User: I'm looking at a nanobody against a bacterial HicB-like antitoxin domain-containing protein.

Target sequence: MSDYQFTVVIEPDEEGFHAYVPALPGCHTFGATVEEARTNIIEAMELHIESMKEDGESVPVEREPVFITRLSVPLAV

Starting nanobody: EVQLVESGGGLVQPGGSLTLSCAASGFTVSDYDMAWYRQAPGKKRELVAYIYISGKTRYMKSVKGRFTISRDNAKNSVYLQMNSLRAEDTAVYYCAAWDEVRKKLYWGQGTLVTVSS

The predicted pose of the binder on its target:
């Protein structure tokens, strides 16, 4: 199996963290911690890509990286 | 209002079978990826099975071949058929819906499954 690279988004959820893959609609999972969500989304991607190949679908290629950052905004308390 | 209501939990012997139901209201189950998660006492909540909008299913390795997720669009419900139950399957089972547009999980209240002699 060829290596694929995809952007993964991991966000807080009420019960932990959800993870999803923007380039693979329907590829998502959950973990109680970021590390668990990270491990779980790798497995979900593997299964998702295998399913796409079985259906004869092209697996997307991310051509440009997605940049995400955090910025501080000073606010008076 | 979006609601997911799980039912069908109970006490069952090892090797036994149980069917969980998840009745949805406020949305149509065929428009969402639906899933079952479970959480044992003191353990993480873990994915058990998915059924995608397309109807394709996926299972965690430890339940594959023993559990079957299914969907009945006419009843707006999702089911988990659990066979060959083991003590390690003891957990609260949660129905979940994934909103692809909002990137949000919706959860039910859970139903307890106890596998014990």
């Amino acid at each position: 199996m060829s290596d694929y690279q995809f952007t993964v988004v991991i966000e807080p959820d009420e019960e932990g963290f959800h993870a999803y893959v923007p380039a693979l609609p329907g590829c998502h999972t959950f973990g109680a911690t970021v590390e668990e969500a990270r491990t779980n989304i790798i497995e979900a991607m593997e299964l998702h890509i295998e399913s796409m190949k079985e259906d004869g679908e092209s697996v997307p290629v991310e051509r440009e990286p997605v940049f995400i950052t955090r910025l501080s905004v000073p606010l008076a308390v | 209002e979006v609601q997911l209501v799980e039912s069908g939990g109970g006490l069952v012997q090892p090797g036994g079978s149980l069917t969980l139901s998840c009745a949805a209201s406020g949305f149509t189950v065929s428009d969402y990826d639906m899933a079952w998660y479970r959480q044992a006492p003191g353990k993480k909540r873990e994915l058990v099975a998915y059924i995608y909008i397309s109807g394709k299913t996926r299972y965690m390795k430890s339940v594959k071949g023993r559990f079957t997720i299914s969907r009945d669009n006419a009843k707006n419900s999702v089911y988990l058929q659990m066979n060959s139950l083991r003590a390690e399957d003891t957990a609260v089972y949660y129905c979940a819906a994934w909103d692809e547009v909002r990137k949000k999980l919706y959860w039910g209240q859970g139903t307890l499954v106890t596998v014990s002699s």

How does it sit on the target?

Expert: The predictions don't settle on a placement for it. All structures and binding changes here are computed, and none has been confirmed by measurement. Numbering is sequential along each chain, with no antibody scheme. Each variant is compared with the reference, the best design so far.

User: Can I order E100Y without worrying about losing binding?

Expert: Yes, predicted binding holds steady. With either glutamate or tyrosine at this CDR3 position, the placement is too uncertain to assign contacts. The starting design remains the reference.

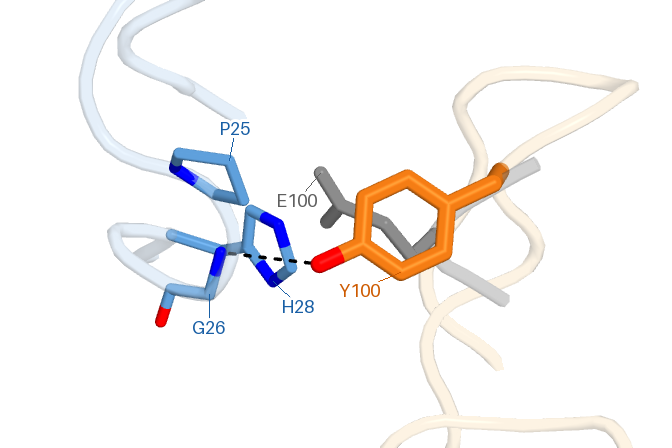
E100Y near target Pro25, Gly26 and His28, with the old side chain gray, the new one orange and target residues blue. These views use one predicted model apiece and draw its polar contacts as dashes; the discussion ignores those that don't recur across predictions.

User: Does Y50M make the binder less sticky?

Expert: No, it is predicted to be about equally sticky. Met50 in CDR2 rests against target His28, but the reference offers no reliable pose for comparison. Tyr50 stays.

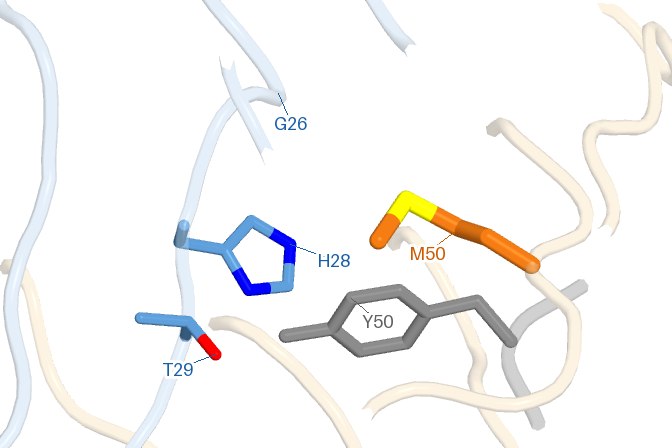
Y50M with target Gly26, His28 and Thr29.

User: Hypothetically, would K103V make binding worse or better?

Expert: Neither, by prediction. Replacing this CDR3 lysine with a small, branched hydrophobic residue leaves the pose unresolved, and the mutation is dropped.

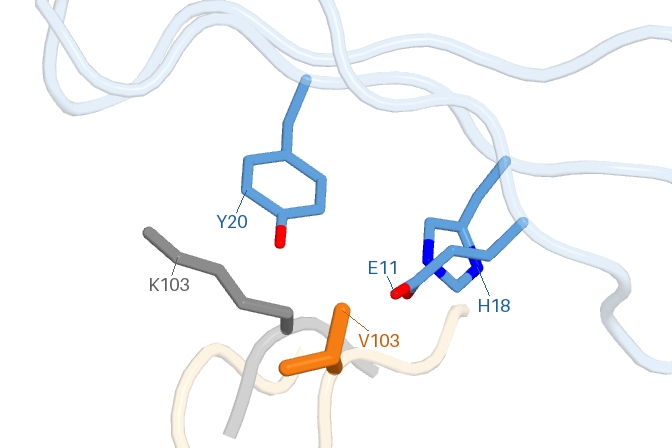
K103V with target Glu11, His18 and Tyr20.

User: Can I order W98M without losing binding?

Expert: Yes, binding is expected to stay level. Trading the CDR3 indole for a flexible methionine still gives no dependable placement, so Trp98 remains.

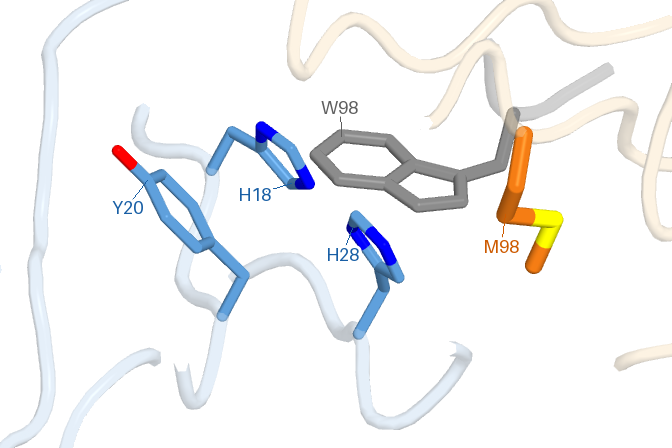
W98M with target His18, Tyr20 and His28.

User: Is the R58L variant less sticky?

Expert: No, it is predicted to be stickier. The nanobody now takes a defined pose, with Leu58 in CDR2 against Leu47 and Ser51 on a target helix. Leucine probably suits that partly hydrophobic surface better than a long, charged arginine. This variant becomes the reference.

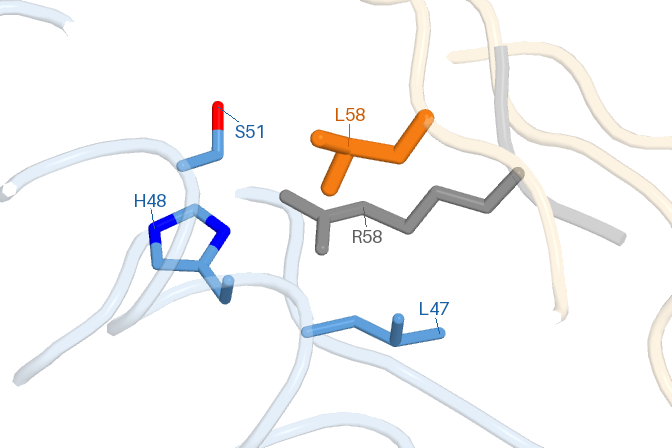
R58L with target Leu47, His48 and Ser51.

User: Would K103P make binding worse or better?

Expert: Far better, the predictions say. Lys103 lay against target Tyr20 and hydrogen-bonded through its backbone to target His18. Proline gives up that bond and nestles against both rings.

Its neighbors shift too. Binder Lys104 gains a salt bridge to target Asp13, while binder Leu105 leaves target His18 for Phe30 and makes a backbone hydrogen bond to Asp13. Proline restricts the backbone, so it may hold CDR3 in a shape that fits here. K103P joins R58L in the reference.

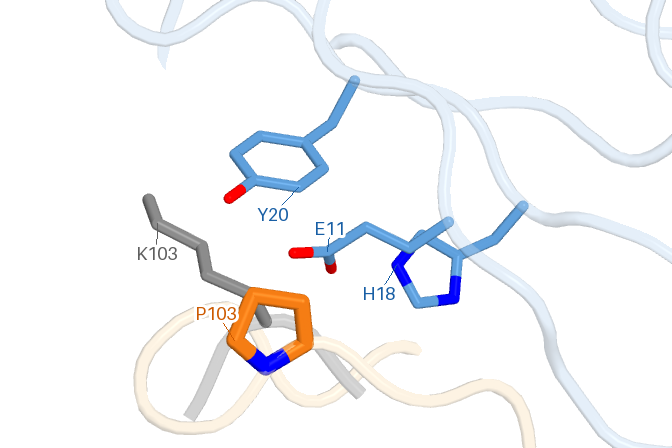
K103P with target Glu11, His18 and Tyr20.

User: Can I order E100D and keep the binding?

Expert: No, predicted binding drops. Glu100 touches target Pro25 and hydrogen-bonds to the backbone of target Gly26, whereas aspartate holds no lasting contact. The charge is the same, so shorter reach is the likely cause. Glu100 stays.

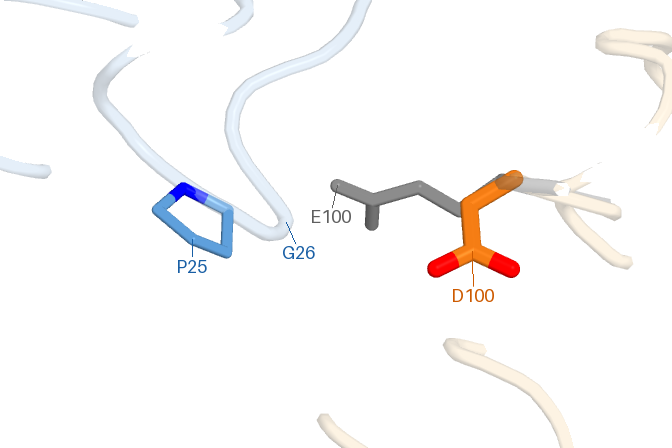
E100D with target Pro25 and Gly26.

User: With D33F, does the binder become less sticky?

Expert: No, it is modelled as about equally sticky. Asp33 in CDR1 only grazes target Gly26 and His28, while phenylalanine lies against Pro25 and Gly26. Binder Tyr37 gains a hydrogen bond to target His28 but leaves Phe30, and binder Tyr52 and Pro103 lose touch with target Gly26 and His18, respectively. Gains and losses may cancel, and the reference stands.

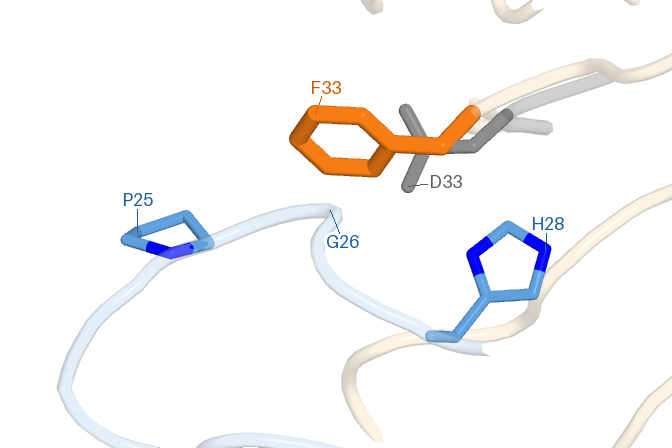
D33F with target Pro25, Gly26 and His28.

User: Would Y59K hurt or help?

Expert: Neither, in the predictions. Both side chains at this CDR2 position merely brush target Leu47, so little seems to be at stake. Tyr59 is retained.

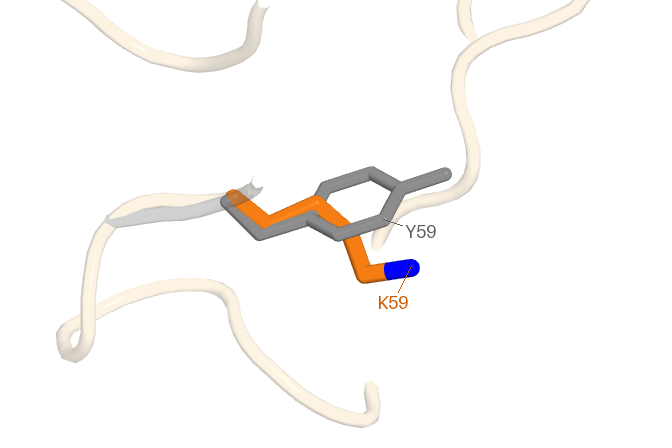
Y59K, with no target residue close enough to draw.

User: Can I order K104N without worrying about binding?

Expert: No, binding is predicted to fall sharply. Neutral asparagine cannot replace the salt bridge from Lys104 to target Asp13, and the pose becomes uncertain. That charge pair appears to anchor CDR3, and Lys104 stays.

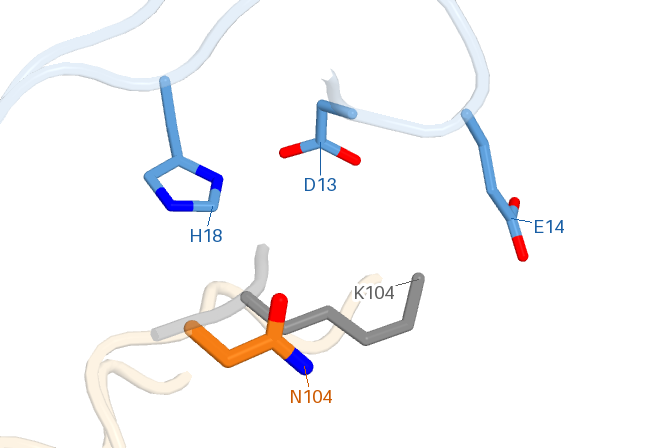
K104N with target Asp13, Glu14 and His18.

User: Does P103E leave it less sticky?

Expert: Yes, far less sticky by prediction. Pro103 sat against target His18 and Tyr20, but with glutamate no reliable placement emerges. The loop probably loses its constraint, and a negative charge near target Glu11 may add repulsion. The reference keeps proline.

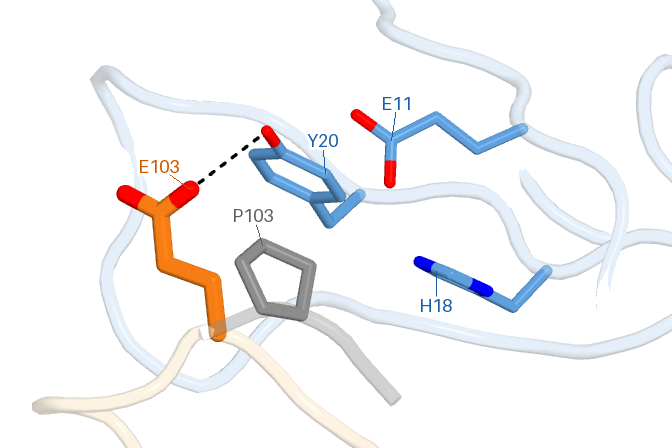
P103E with target Glu11, His18 and Tyr20.

User: Hypothetically, is A35K worse or better?

Expert: Much worse, as computed. Ala35 in CDR1 scarcely reaches target His28, while lysine presses against it and hydrogen-bonds to its side chain and backbone. Binder Tyr50 switches its hydrogen bond from the target backbone at His28 to Gly26, and binder Leu58 and Met60 lose target His48 and Glu43, respectively. The long, charged side chain seems to disrupt more than it adds, so Ala35 stays.

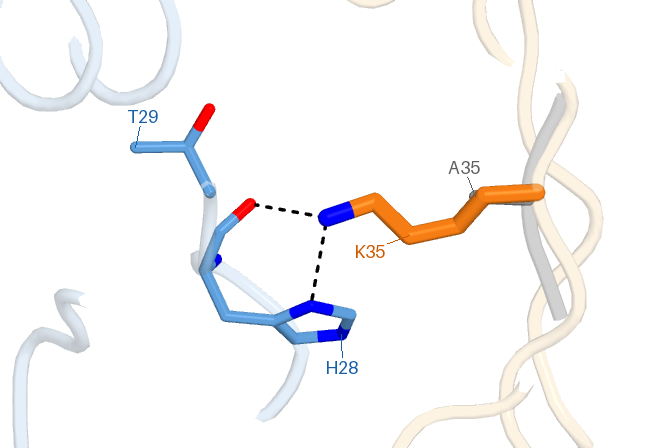
A35K with target His28 and Thr29.

User: Could I order Y59F without losing binding?

Expert: Yes, predicted binding is about unchanged. With or without its hydroxyl, the ring only skims target Leu47. Binder Glu100 loses contact with target Pro25 at no evident cost. The mutation isn't carried forward.

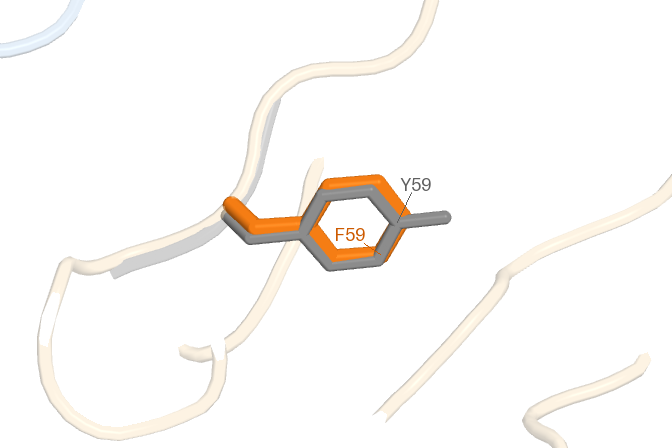
Y59F, with no target residue near enough to show.

User: Is the binder less sticky with Y52L?

Expert: No, it is expected to be stickier. Tyr52 in CDR2 touched target Gly26 and His48 and hydrogen-bonded to the latter, while leucine keeps only Gly26. Binder Asp33 now rests on and hydrogen-bonds to target His28, and binder Lys56 gains a salt bridge to target Glu57.

In exchange, binder Leu58 loses target Ser51, and binder Glu100 loses target Pro25 and Gly26. The smaller side chain may let its neighbors settle more favorably. Y52L enters the reference.

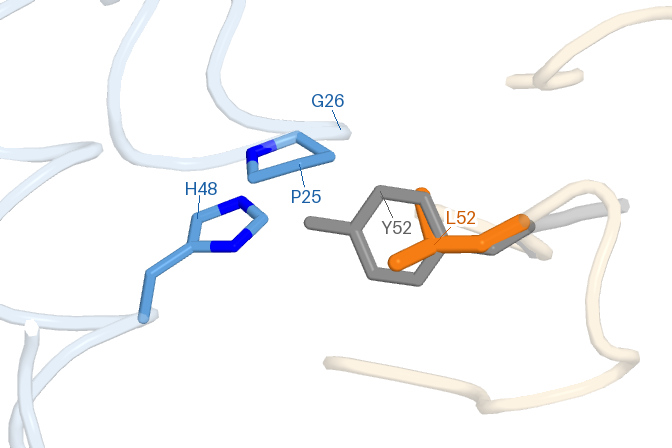
Y52L with target Pro25, Gly26 and His48.

User: Would P103T make it worse or better?

Expert: Worse, by prediction. Threonine keeps proline's contact with target Tyr20 and hydrogen-bonds to target Glu11 and, through its backbone, His18. Binder Asp33 slips from target His28 to Gly26, and binder Tyr37 from target Phe30 to His28. The new bonds apparently don't make up for proline's shape and rigidity, so Pro103 remains.

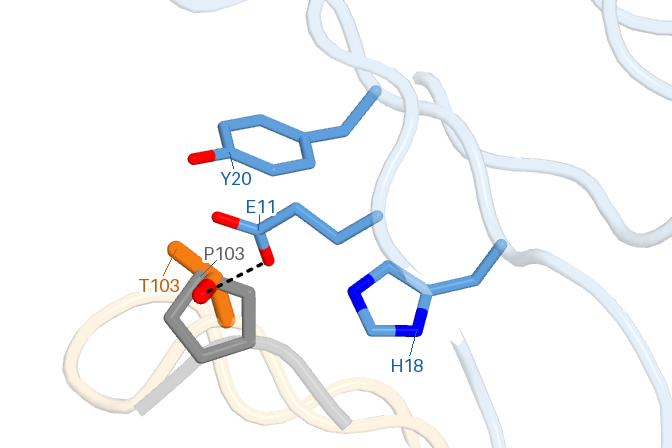
P103T with target Glu11, His18 and Tyr20.

User: Can I order L52W without sacrificing binding?

Expert: No, binding is expected to drop. Tryptophan contacts target His48 in place of Gly26. Binder Met60 gains target Leu47, but binder Tyr50 loses it, and binder Asp33 lets go of target His28. A bulky ring again seems to fit less well, and Leu52 stays.

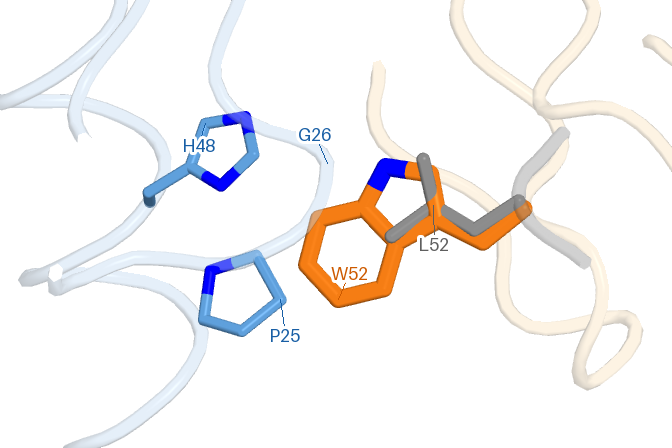
L52W with target Pro25, Gly26 and His48.

User: Does L105T make it less sticky?

Expert: Yes, it is predicted to be less sticky. The backbone hydrogen bond to target Asp13 survives, but the contact with target Phe30 goes. Binder Arg45 also leaves Phe30, and binder Lys64 loses its salt bridge to target Glu54. Threonine is probably too short and polar to cover the ring, so Leu105 is kept.

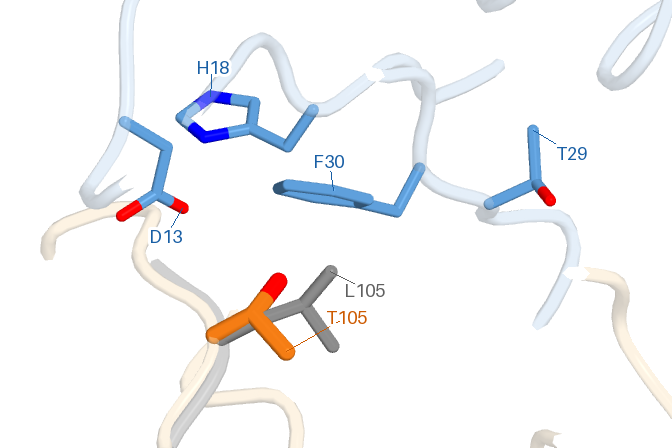
L105T with target Asp13, His18, Thr29 and Phe30.

User: With Leu52 now in the binder, would Y59F be worse or better?

Expert: Neither, as modelled. Either ring hardly meets target Leu47, and binder Arg45 loses target Phe30 without a clear penalty. The reference is unchanged.

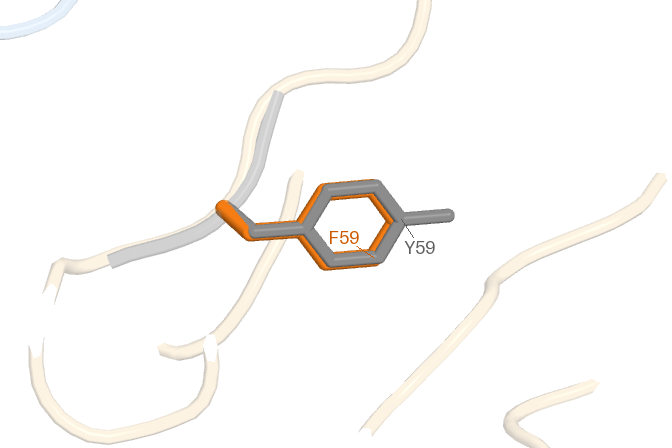
Y59F, with no target residue within drawing distance.

User: Can I order L105Y without worrying about losing binding?

Expert: Yes, predicted binding holds. Tyrosine keeps leucine's contacts with target Asp13 and Phe30 and also reaches target His18, His28 and Thr29, hydrogen-bonding to the His28 side chain and the backbone of His28 and Thr29. Binder Tyr37 gains a hydrogen bond to Thr29 too.

However, binder Arg45 loses target Phe30 and its salt bridge to Glu15, and binder Lys56 loses its bridge to target Glu57. The trade appears even, and Leu105 stays.

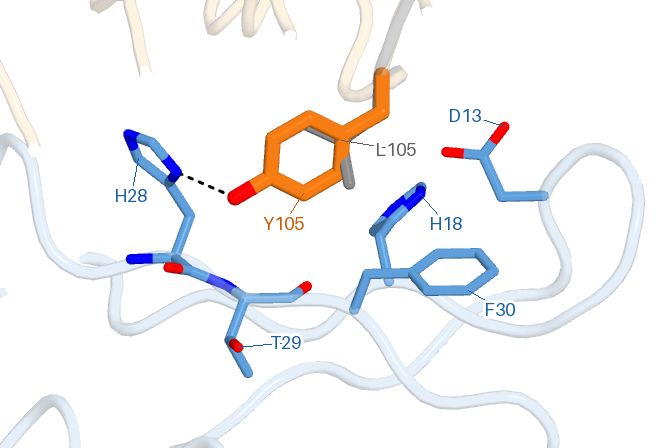
L105Y with target Asp13, His18, His28, Thr29 and Phe30.

User: Which design comes out best overall?

Expert: The R58L/K103P/Y52L variant, which has a confidently modelled interface and is predicted to bind far better than the start.

Final sequence: EVQLVESGGGLVQPGGSLTLSCAASGFTVSDYDMAWYRQAPGKKRELVAYILISGKTLYMKSVKGRFTISRDNAKNSVYLQMNSLRAEDTAVYYCAAWDEVRPKLYWGQGTLVTVSS

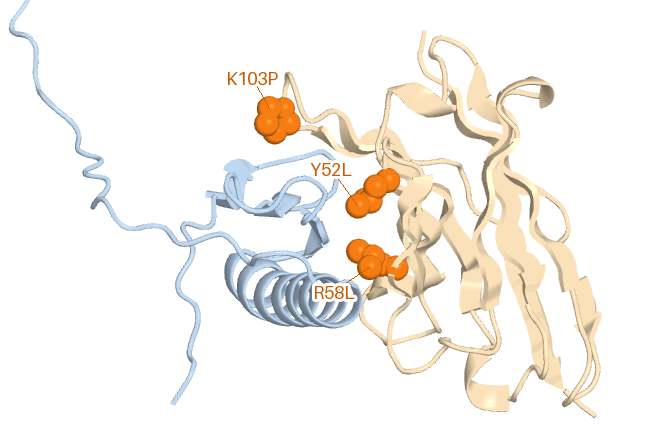
The final complex, with the target pale blue, the binder pale orange and the R58L/K103P/Y52L side chains as orange spheres.

User: What does this target want from a binder?

Expert: In CDR3, the predictions favor a rigid Pro103 against target His18 and Tyr20, a positive Lys104 paired with target Asp13, and a side chain at 105 large enough to cover target Phe30, such as leucine or tyrosine. In CDR2, they favor moderately sized hydrophobic residues: Leu52 at target Gly26, and Leu58 on target Leu47 and His48.

Around these, binder Asp33, Tyr50 and Trp98 meet target His28, and framework Tyr37 and Trp107 meet target Phe30. Binder Arg45, Lys56 and Lys64 pair with acidic target residues, although no variant tests those three directly.

Binder position 59 tolerates the changes tried. The predictions disfavor lysine at 35, large aromatics at 52, threonine at 105, and replacing Pro103 or Lys104. Shortening Glu100 was also unfavorable while it reached target Gly26. A new contact is best judged together with the contacts it displaces.